Mutating a minibinder against CheW

The target is the CheW protein from Desulfurobacteriaceae.

Target sequence: MNEKINEEMNIVGVEDLIGEIKEKEIQVIAFRLKDELVSVPIEQVVEITNNRDITPVPKAPSYVIGVMNLRGKIVPVINLKEHLGIKDEIPEDVYTKNKIVIVETPKGEVGIIVDEIVGSIKFLEGDVLPEPIGTIGIDVKYISGVVQLEGELLIILNIESIFNQEV

Starting minibinder: SYFEILKKEGLSIYDLQMAIIEIMAEQLEKYLSEEEKEKLAEKFREAFKNQDDQEFFFDTLKILQKASDGKDLSQEEVEYLKKKLQ

Computed backbone of the complex, before any changes:
């Protein structure tokens, strides 16, 4: 009786210990928007590409750079700096010289114009903090959280909140 | 303001589609009938929504850019649009 119970507890205990030993890791793709370190969860990143031919859309809102043909897909290309409170001018050559992070949204694939690709960053879920109100000047609904890295803040975007629609 | 509304509700890809429809209504009046403009707008919307016919989408968008810049469309450009409505 006790040996049978102990073996069941050991089997359950090993599975619990595996879960306890391995804290959840989060992986993001990080990039620069001007001087800010910004990121998207890697599960939401479709592709990273550069120097794509972007076709402008007349009368589109200022945050819409244009559209591109990505292997037969029509992919909108967006500048997020306005929504993140980052004042910066869009280069005149953005339509041919660009760096783009393509993300999956509820409404399809969208490209984000970025200034630099930083790469993949991993951290523990417990390192993620809520954005302090008023620190970045961004509506907190666009941010999933922040991580303090060596001397700078990593911003994790909320893609679903950024790309929702009301019709 | 319109900008403040967009900021509160997030970025809207719907605004891309609405901008294109507005250009068609304003800039193609002298080339296409109202029925033709409605059909063109529908085809453009479906190309985006269904993620097909990208050649039509980008060719039409370039024609709309020219019209939005205040330039007259060529006969070939008008015939292209009309041919796609069949």
């Amino acid at each position: 009786m006790n040996e049978k119970i102990n073996e069941e507890m050991n089997i359950v205990g090993v599975e619990d210990l595996i879960g306890e030993i391995k804290e959840k890791e989060i992986q993001v793709i990080a990039f620069r928007l001007k001087d800010e370190l910004v990121s998207v969860p890697i599960e939401q990143v479709v592709e990273i590409t550069n120097n794509r031919d972007i076709t402008p859309v007349p009368k589109a809102p200022s945050y819409v750079i244009g559209v591109m043909n990505l292997r037969g897909k029509i992919v909108p290309v967006i500048n997020l700096k306005e929504h993140l409170g980052i004042k910066d001018e869009i280069p005149e050559d953005v339509y041919t010289k660009n760096k783009i992070v393509i993300v999956e949204t509820p409404k399809g694939e969208v490209g984000i114009i970025v200034d630099e690709i930083v790469g993949s960053i991993k951290f523990l879920e417990g390192d993620v903090l809520p954005e302090p109100i008023g620190t970045i000047g961004i509506d907190v609904k666009y941010i999933s959280g922040v991580v303090q890295l060596e001397g700078e803040l990593l911003i994790i975007l909320n893609i679903e909140s950024i790309f929702n629609q009301e019709v | 303001s319109y900008f403040e509304i967009l900021k509160k509700e997030g970025l809207s890809i719907y605004d891309l589609q609405m901008a294109i429809i507005e250009i068609m209504a304003e800039q193609l009046e002298k080339y296409l009938s109202e029925e033709e403009k409605e059909k063109l707008a529908e085809k453009f919307r479906e190309a985006f929504k269904n993620q097909d016919d990208q050649e039509f989408f980008f060719d039409t968008l370039k024609i709309l850019q020219k019209a939005s810049d205040g330039k007259d469309l060529s006969q070939e450009e008008v015939e292209y649009l009309k041919k796609k409505l069949q």

Every structure and effect described here is computed, and none has been confirmed by experiment.

Swapped into the starting design, E9V is predicted to impair binding. The binder's Glu9 lies in a loop and only grazes the target's Lys141; with valine there, no reliable pose emerges. Losing a negative charge near the lysine may matter, but so faint a contact explains little.

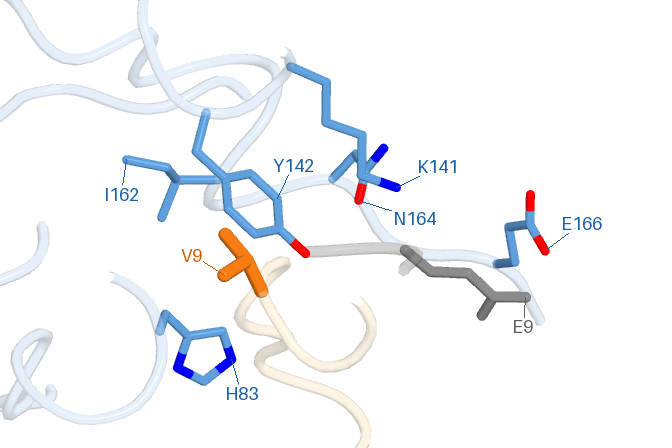
E9V with the target's His83, Lys141 and Tyr142, showing the old side chain in gray, the new one in orange and target residues in blue. Throughout, dashed lines are the polar contacts of just the one model drawn; the description keeps to bonds found in a majority of the models.

If the incumbent, still the starting design, receives K7H/L61H, it is expected to bind much less strongly. Lys7, in the binder's first helix, merely brushes the target's Lys141 and Tyr142, whereas Leu61, in the fourth, rests against Thr55 and Val57. The variant cannot be placed with confidence. A polar ring may suit that greasy contact poorly, though either mutation could be responsible.

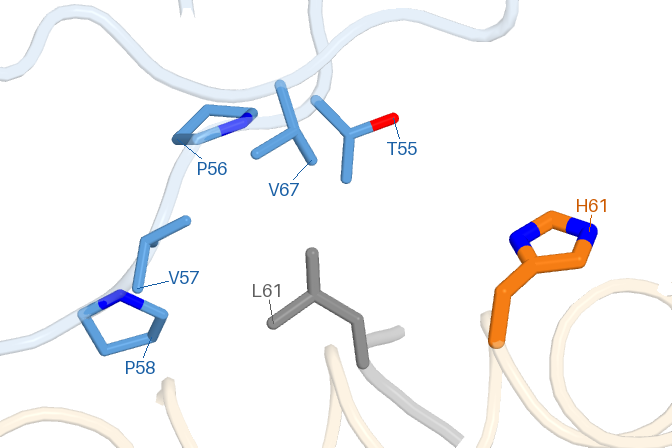
L61H with the target's Thr55, Pro56, Val57 and Pro58.

With A47K, predicted affinity decreases. Ala47, in the binder's third helix, sits at the edge of the target's Ile74, and the lysine variant has no dependable pose. The contacts offer no clear cause.

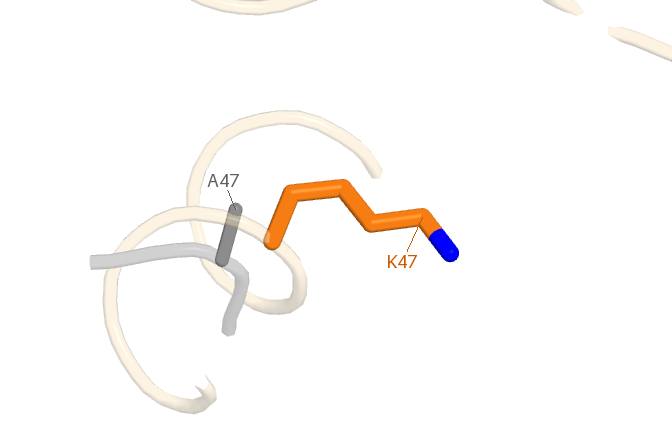
A close-up of A47K, with no target residue near enough to be drawn.

A first look at I13Q/L61K suggests a large loss of predicted binding. Ile13, in the binder's second helix, leans on the target's Lys107, and Leu61 covers Thr55 and Val57. Both hydrophobic side chains become polar, and the model finds no convincing arrangement. Burying polar groups is costly, but the two effects cannot be separated.

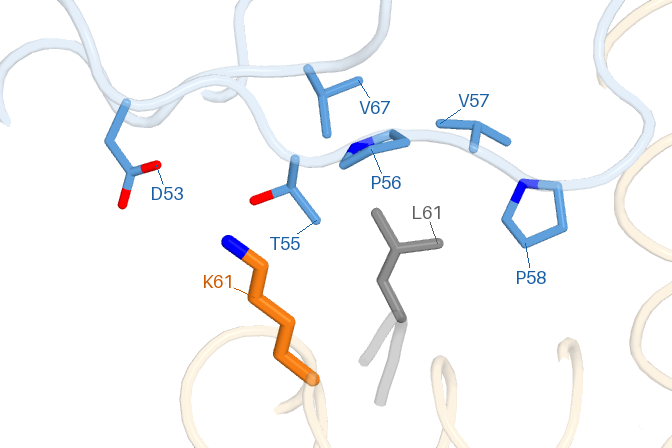
L61K with the target's Thr55, Val57 and Pro58.

Computed binding after Y14E is far better than the incumbent's, and this variant takes over. Tyr14, in the binder's second helix, lies against the target's Gln165, while Glu14 just reaches Lys107. Nearby, binder Ser12 trades its hydrogen bond to Tyr63 for a backbone-to-backbone bond with Phe163, and Ile13 gains Thr105 and Gly108. Leu11 loses Ile162, and Asp15 loses Pro61. Attraction to the lysine and the resettling of this segment plausibly account for the gain.

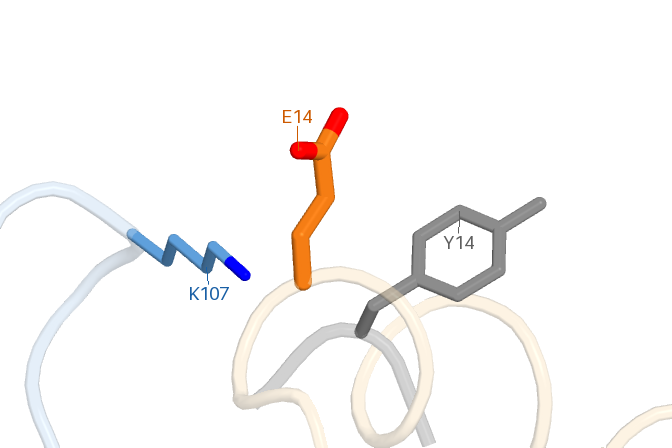
Y14E with the target's Lys107.

With F58M/L61I in place, the binder is predicted to bind far worse. Phe58, in the fourth helix, spans the target's Thr55, Val67, Met68, Asn69 and Ile74, with Leu61 one turn away. Both replacements are hydrophobic, yet no trustworthy pose results, suggesting that shape matters at one or both positions.

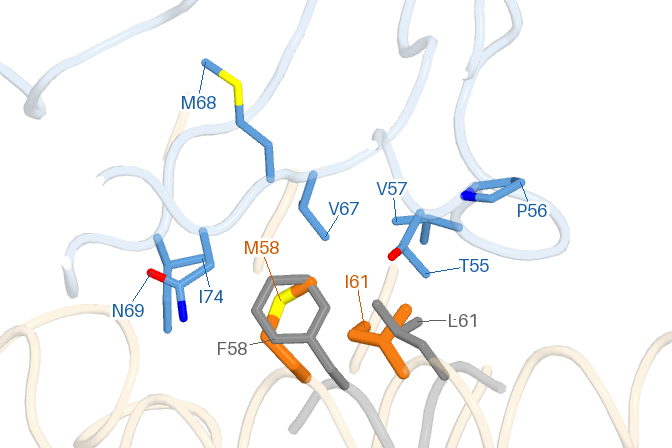
F58M/L61I with the target's Thr55, Val57, Val67, Met68, Asn69 and Ile74.

Introduced alone, L61F sharply impairs modelled binding. Phenylalanine keeps leucine's contacts with the target's Thr55 and Val57 and adds Pro56 and Pro58, while binder Ile20 loses Pro76. Touching more residues need not mean fitting better: the ring may prop the surfaces apart. Together with the earlier pairs, this suggests a site suited to leucine's size and shape.

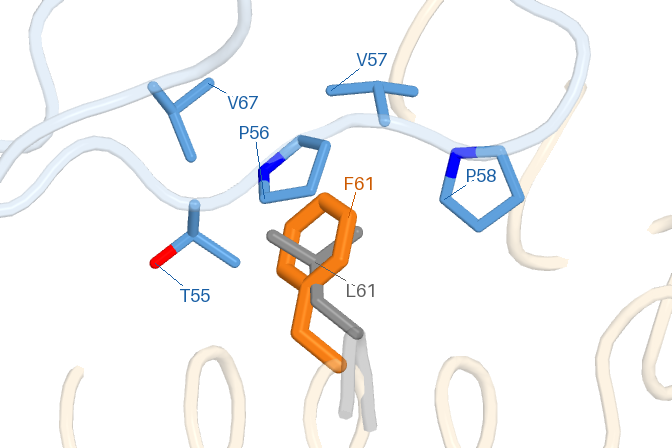
L61F with the target's Thr55, Pro56, Val57 and Pro58.

If the incumbent takes L11N, it is expected to bind far less strongly. From its loop, the binder's Leu11 nestles among the target's Tyr63, His83 and Phe163. Asn11 meets Lys107 instead, and the pose shifts. Binder Gln51 gains a hold on Ile74, but Ile13 loses Thr105 and Gly108, and Ile20 loses Pro76. Leucine probably acts as an anchor among the rings, a role that a polar amide fills poorly.

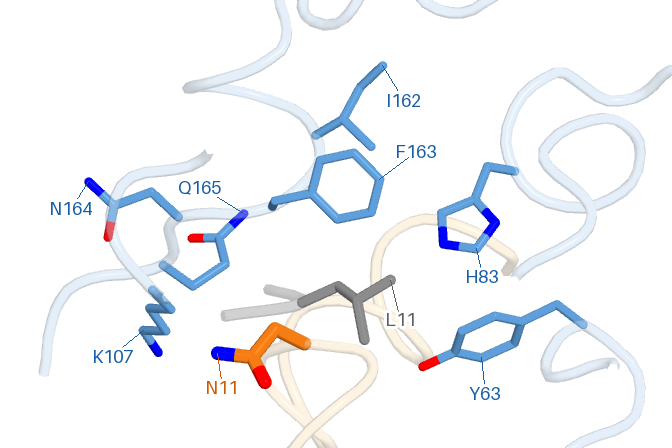
L11N with the target's Tyr63, His83, Lys107 and Phe163.

With G10A/L64V, predicted affinity increases, and both mutations are carried forward. Binder loop position 10 skims the target's Gln165 before and after, and position 64, in the fourth helix, stays on Pro58. Elsewhere, binder Leu6 gains a backbone hydrogen bond to Tyr63 and Gln51 gains Gly72 and Lys73, while Gln27 leaves Pro58 and Asn50 leaves Lys73. Alanine may stiffen the loop, or the smaller valine may allow closer seating; neither is tested alone.

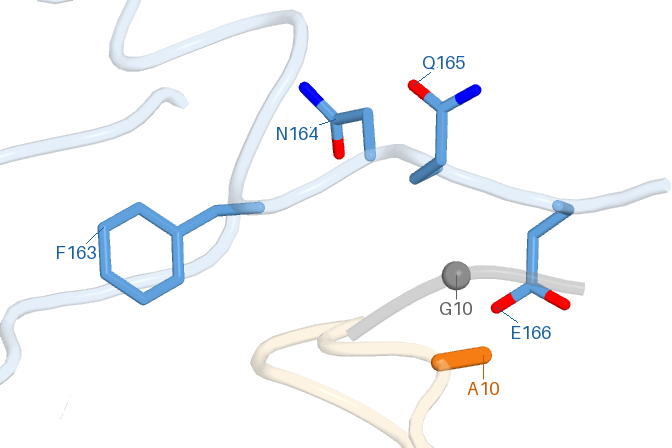
G10A with the target's Phe163, Asn164 and Gln165.

In the model, E9D/L16A appears to hurt binding. The binder's Asp9 preserves Glu9's backbone hydrogen bond to the target's His83. In the second helix, however, Leu16 rests on Pro76, whereas Ala16 hardly reaches Tyr63 and Ile78. Binder Ile20 also loses Pro76, and Leu6 its bond to Tyr63. A gap left by alanine is a plausible cause, though the shorter acid may contribute.

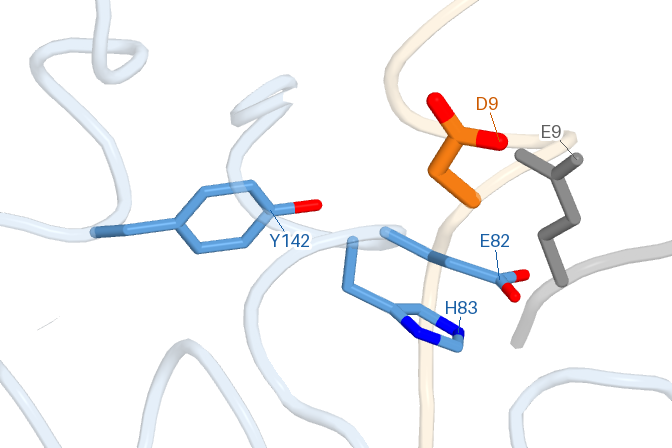
E9D with the target's Glu82, His83 and Tyr142.

Predicted binding after L16I is on par with the incumbent's, so leucine stays. Isoleucine retains the target's Pro76 and adds Tyr63; binder Ile20 gains Val64, while Leu6 loses its bond to Tyr63. This hydrophobic patch apparently accepts different branching when the bulk is preserved.

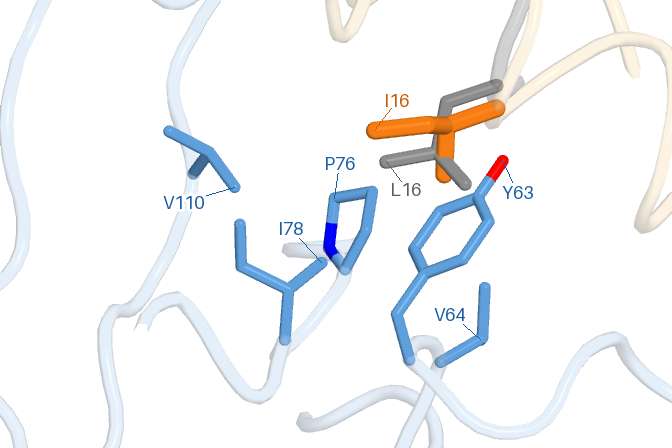
L16I with the target's Tyr63, Val64, Pro76 and Ile78.

Carrying I20R/F58M, the binder is expected to bind much worse. Ile20, in the second helix, contacts the target's Val57 and Pro76, and Phe58 covers the patch around Val67 and Ile74. No credible pose emerges. Arginine brings charge to a nonpolar surface and methionine gives up a broad, flat ring, so either could be the cause.

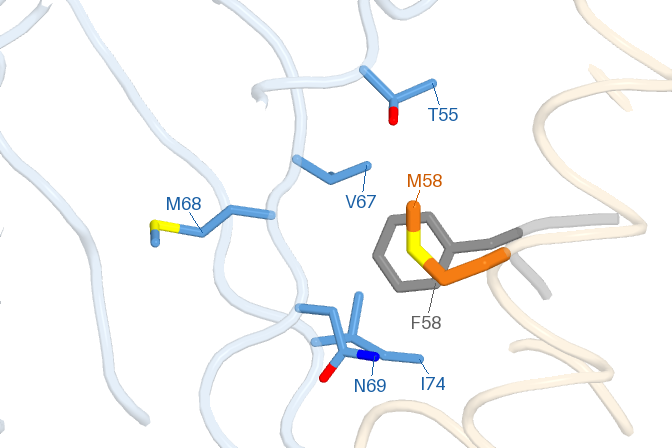
F58M with the target's Thr55, Val67, Met68, Asn69 and Ile74.

Placed in the incumbent, F58Y/V64I weakens computed binding. The binder's Tyr58 keeps most of phenylalanine's contacts and forms hydrogen bonds to the backbone of the target's Met68 and Asn69. Ile64, like valine, sits on Pro58. The new bonds may not repay the cost of stripping water from a hydroxyl, or the extra bulk at 64 may interfere.

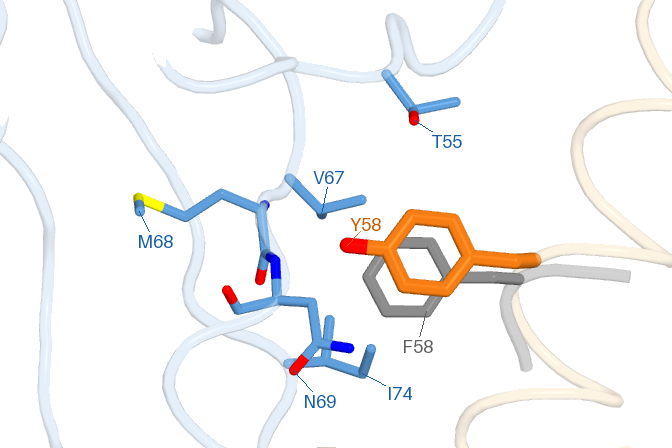
F58Y with the target's Thr55, Val67, Met68, Asn69 and Ile74.

If the binder receives Q27E/Q51G, it is predicted to bind more strongly, and this variant becomes the incumbent. Position 27, in the second helix, only brushes the target's Lys59 either way. In a binder loop, Gln51 lies against Gly72 and Lys73, whereas Gly51 scarcely meets Gly72; Ile20 also loses Pro76. These thinner contacts do not explain the gain. Glutamate may attract Lys59 at a distance, or glycine may relax the loop.

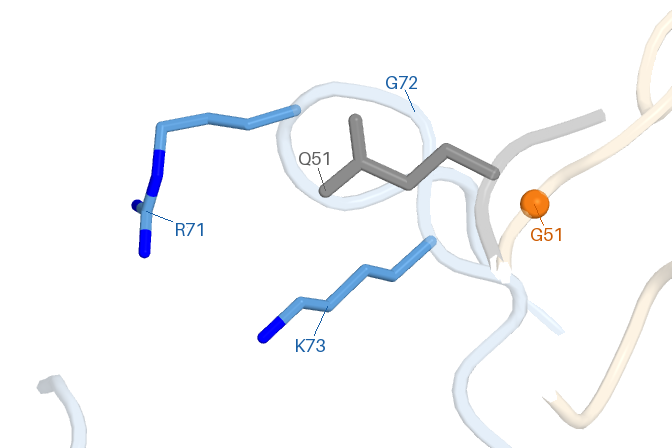
Q51G with the target's Arg71, Gly72 and Lys73.

With D15H/F57I, expected affinity falls steeply. Asp15, in the binder's second helix, has no steady partner, and histidine only grazes the target's Val167. In the fourth helix, Phe57 bridges Val67 and Ile74, but isoleucine reaches just Ile74. Binder Gln54 loses Ile74 and Leu61 loses Val57, despite new contacts from Phe3 and Ala47. Looser packing along this helix is a likely cause, although the lost negative charge could also matter.

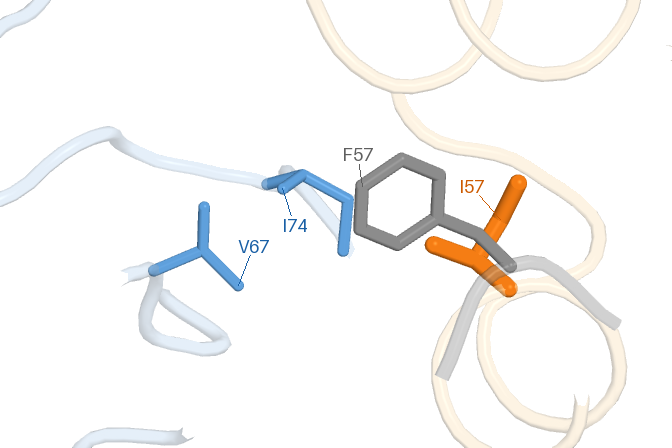
F57I with the target's Val67 and Ile74.

In the prediction, I23V seems binding-neutral, and isoleucine is retained. Shortening this second-helix side chain gives up the target's Val57 but keeps Lys59 and Ala60. Binder Ile20 picks up Val64 and Pro76, and Leu16 trades Val64 for Ile78, so neighbors may make up the difference.

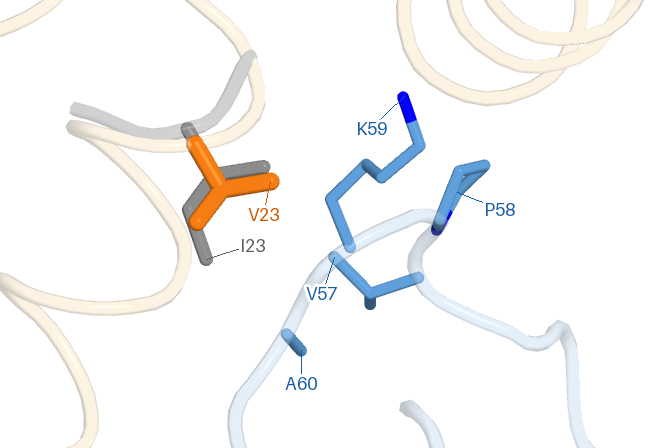
I23V with the target's Val57, Lys59 and Ala60.

The best design overall carries G10A/Y14E/Q27E/Q51G/L64V. It is predicted to bind far better than the start, through a confidently modelled interface in which the binder's Glu14 forms a salt bridge with the target's Lys107.

Final minibinder: SYFEILKKEALSIEDLQMAIIEIMAEELEKYLSEEEKEKLAEKFREAFKNGDDQEFFFDTLKIVQKASDGKDLSQEEVEYLKKKLQ

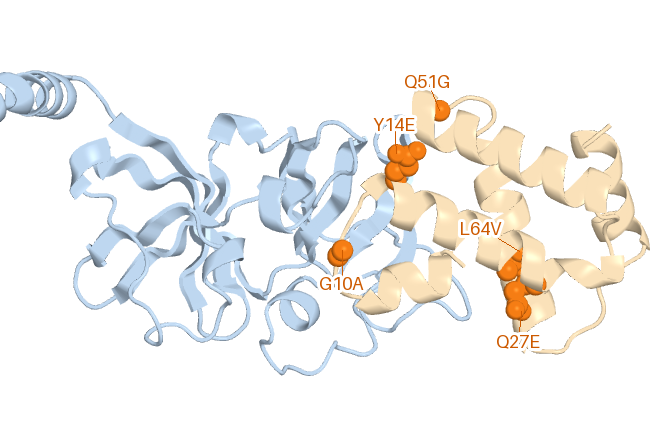
The whole final complex, with the target in pale blue, the binder in pale orange and side chains that differ from the start as orange spheres.

For this target, the predictions favor well-fitted hydrophobic side chains. The binder's Leu11 anchors among the target's Tyr63, His83, Ile162 and Phe163, while its Leu61 fits against Thr55 and Val57. Phenylalanines at binder positions 57 and 58 cover Val67 and Ile74, and Ile13 and Ile20 add packing, though these four were changed only in pairs. Position 16 accepts leucine or isoleucine, and position 23 isoleucine or valine.

At the margins, the predictions favor glutamate at binder position 14, beside the target's Lys107. They also favor Ala10 with Val64, and Glu27 with Gly51, each as a pair. They disfavor a polar amide at 11, an aromatic ring at 61, valine at 9 and lysine at 47, and they give no support to shrinking or charging the hydrophobic center. Extra contacts or hydrogen bonds alone are no assurance of better predicted binding.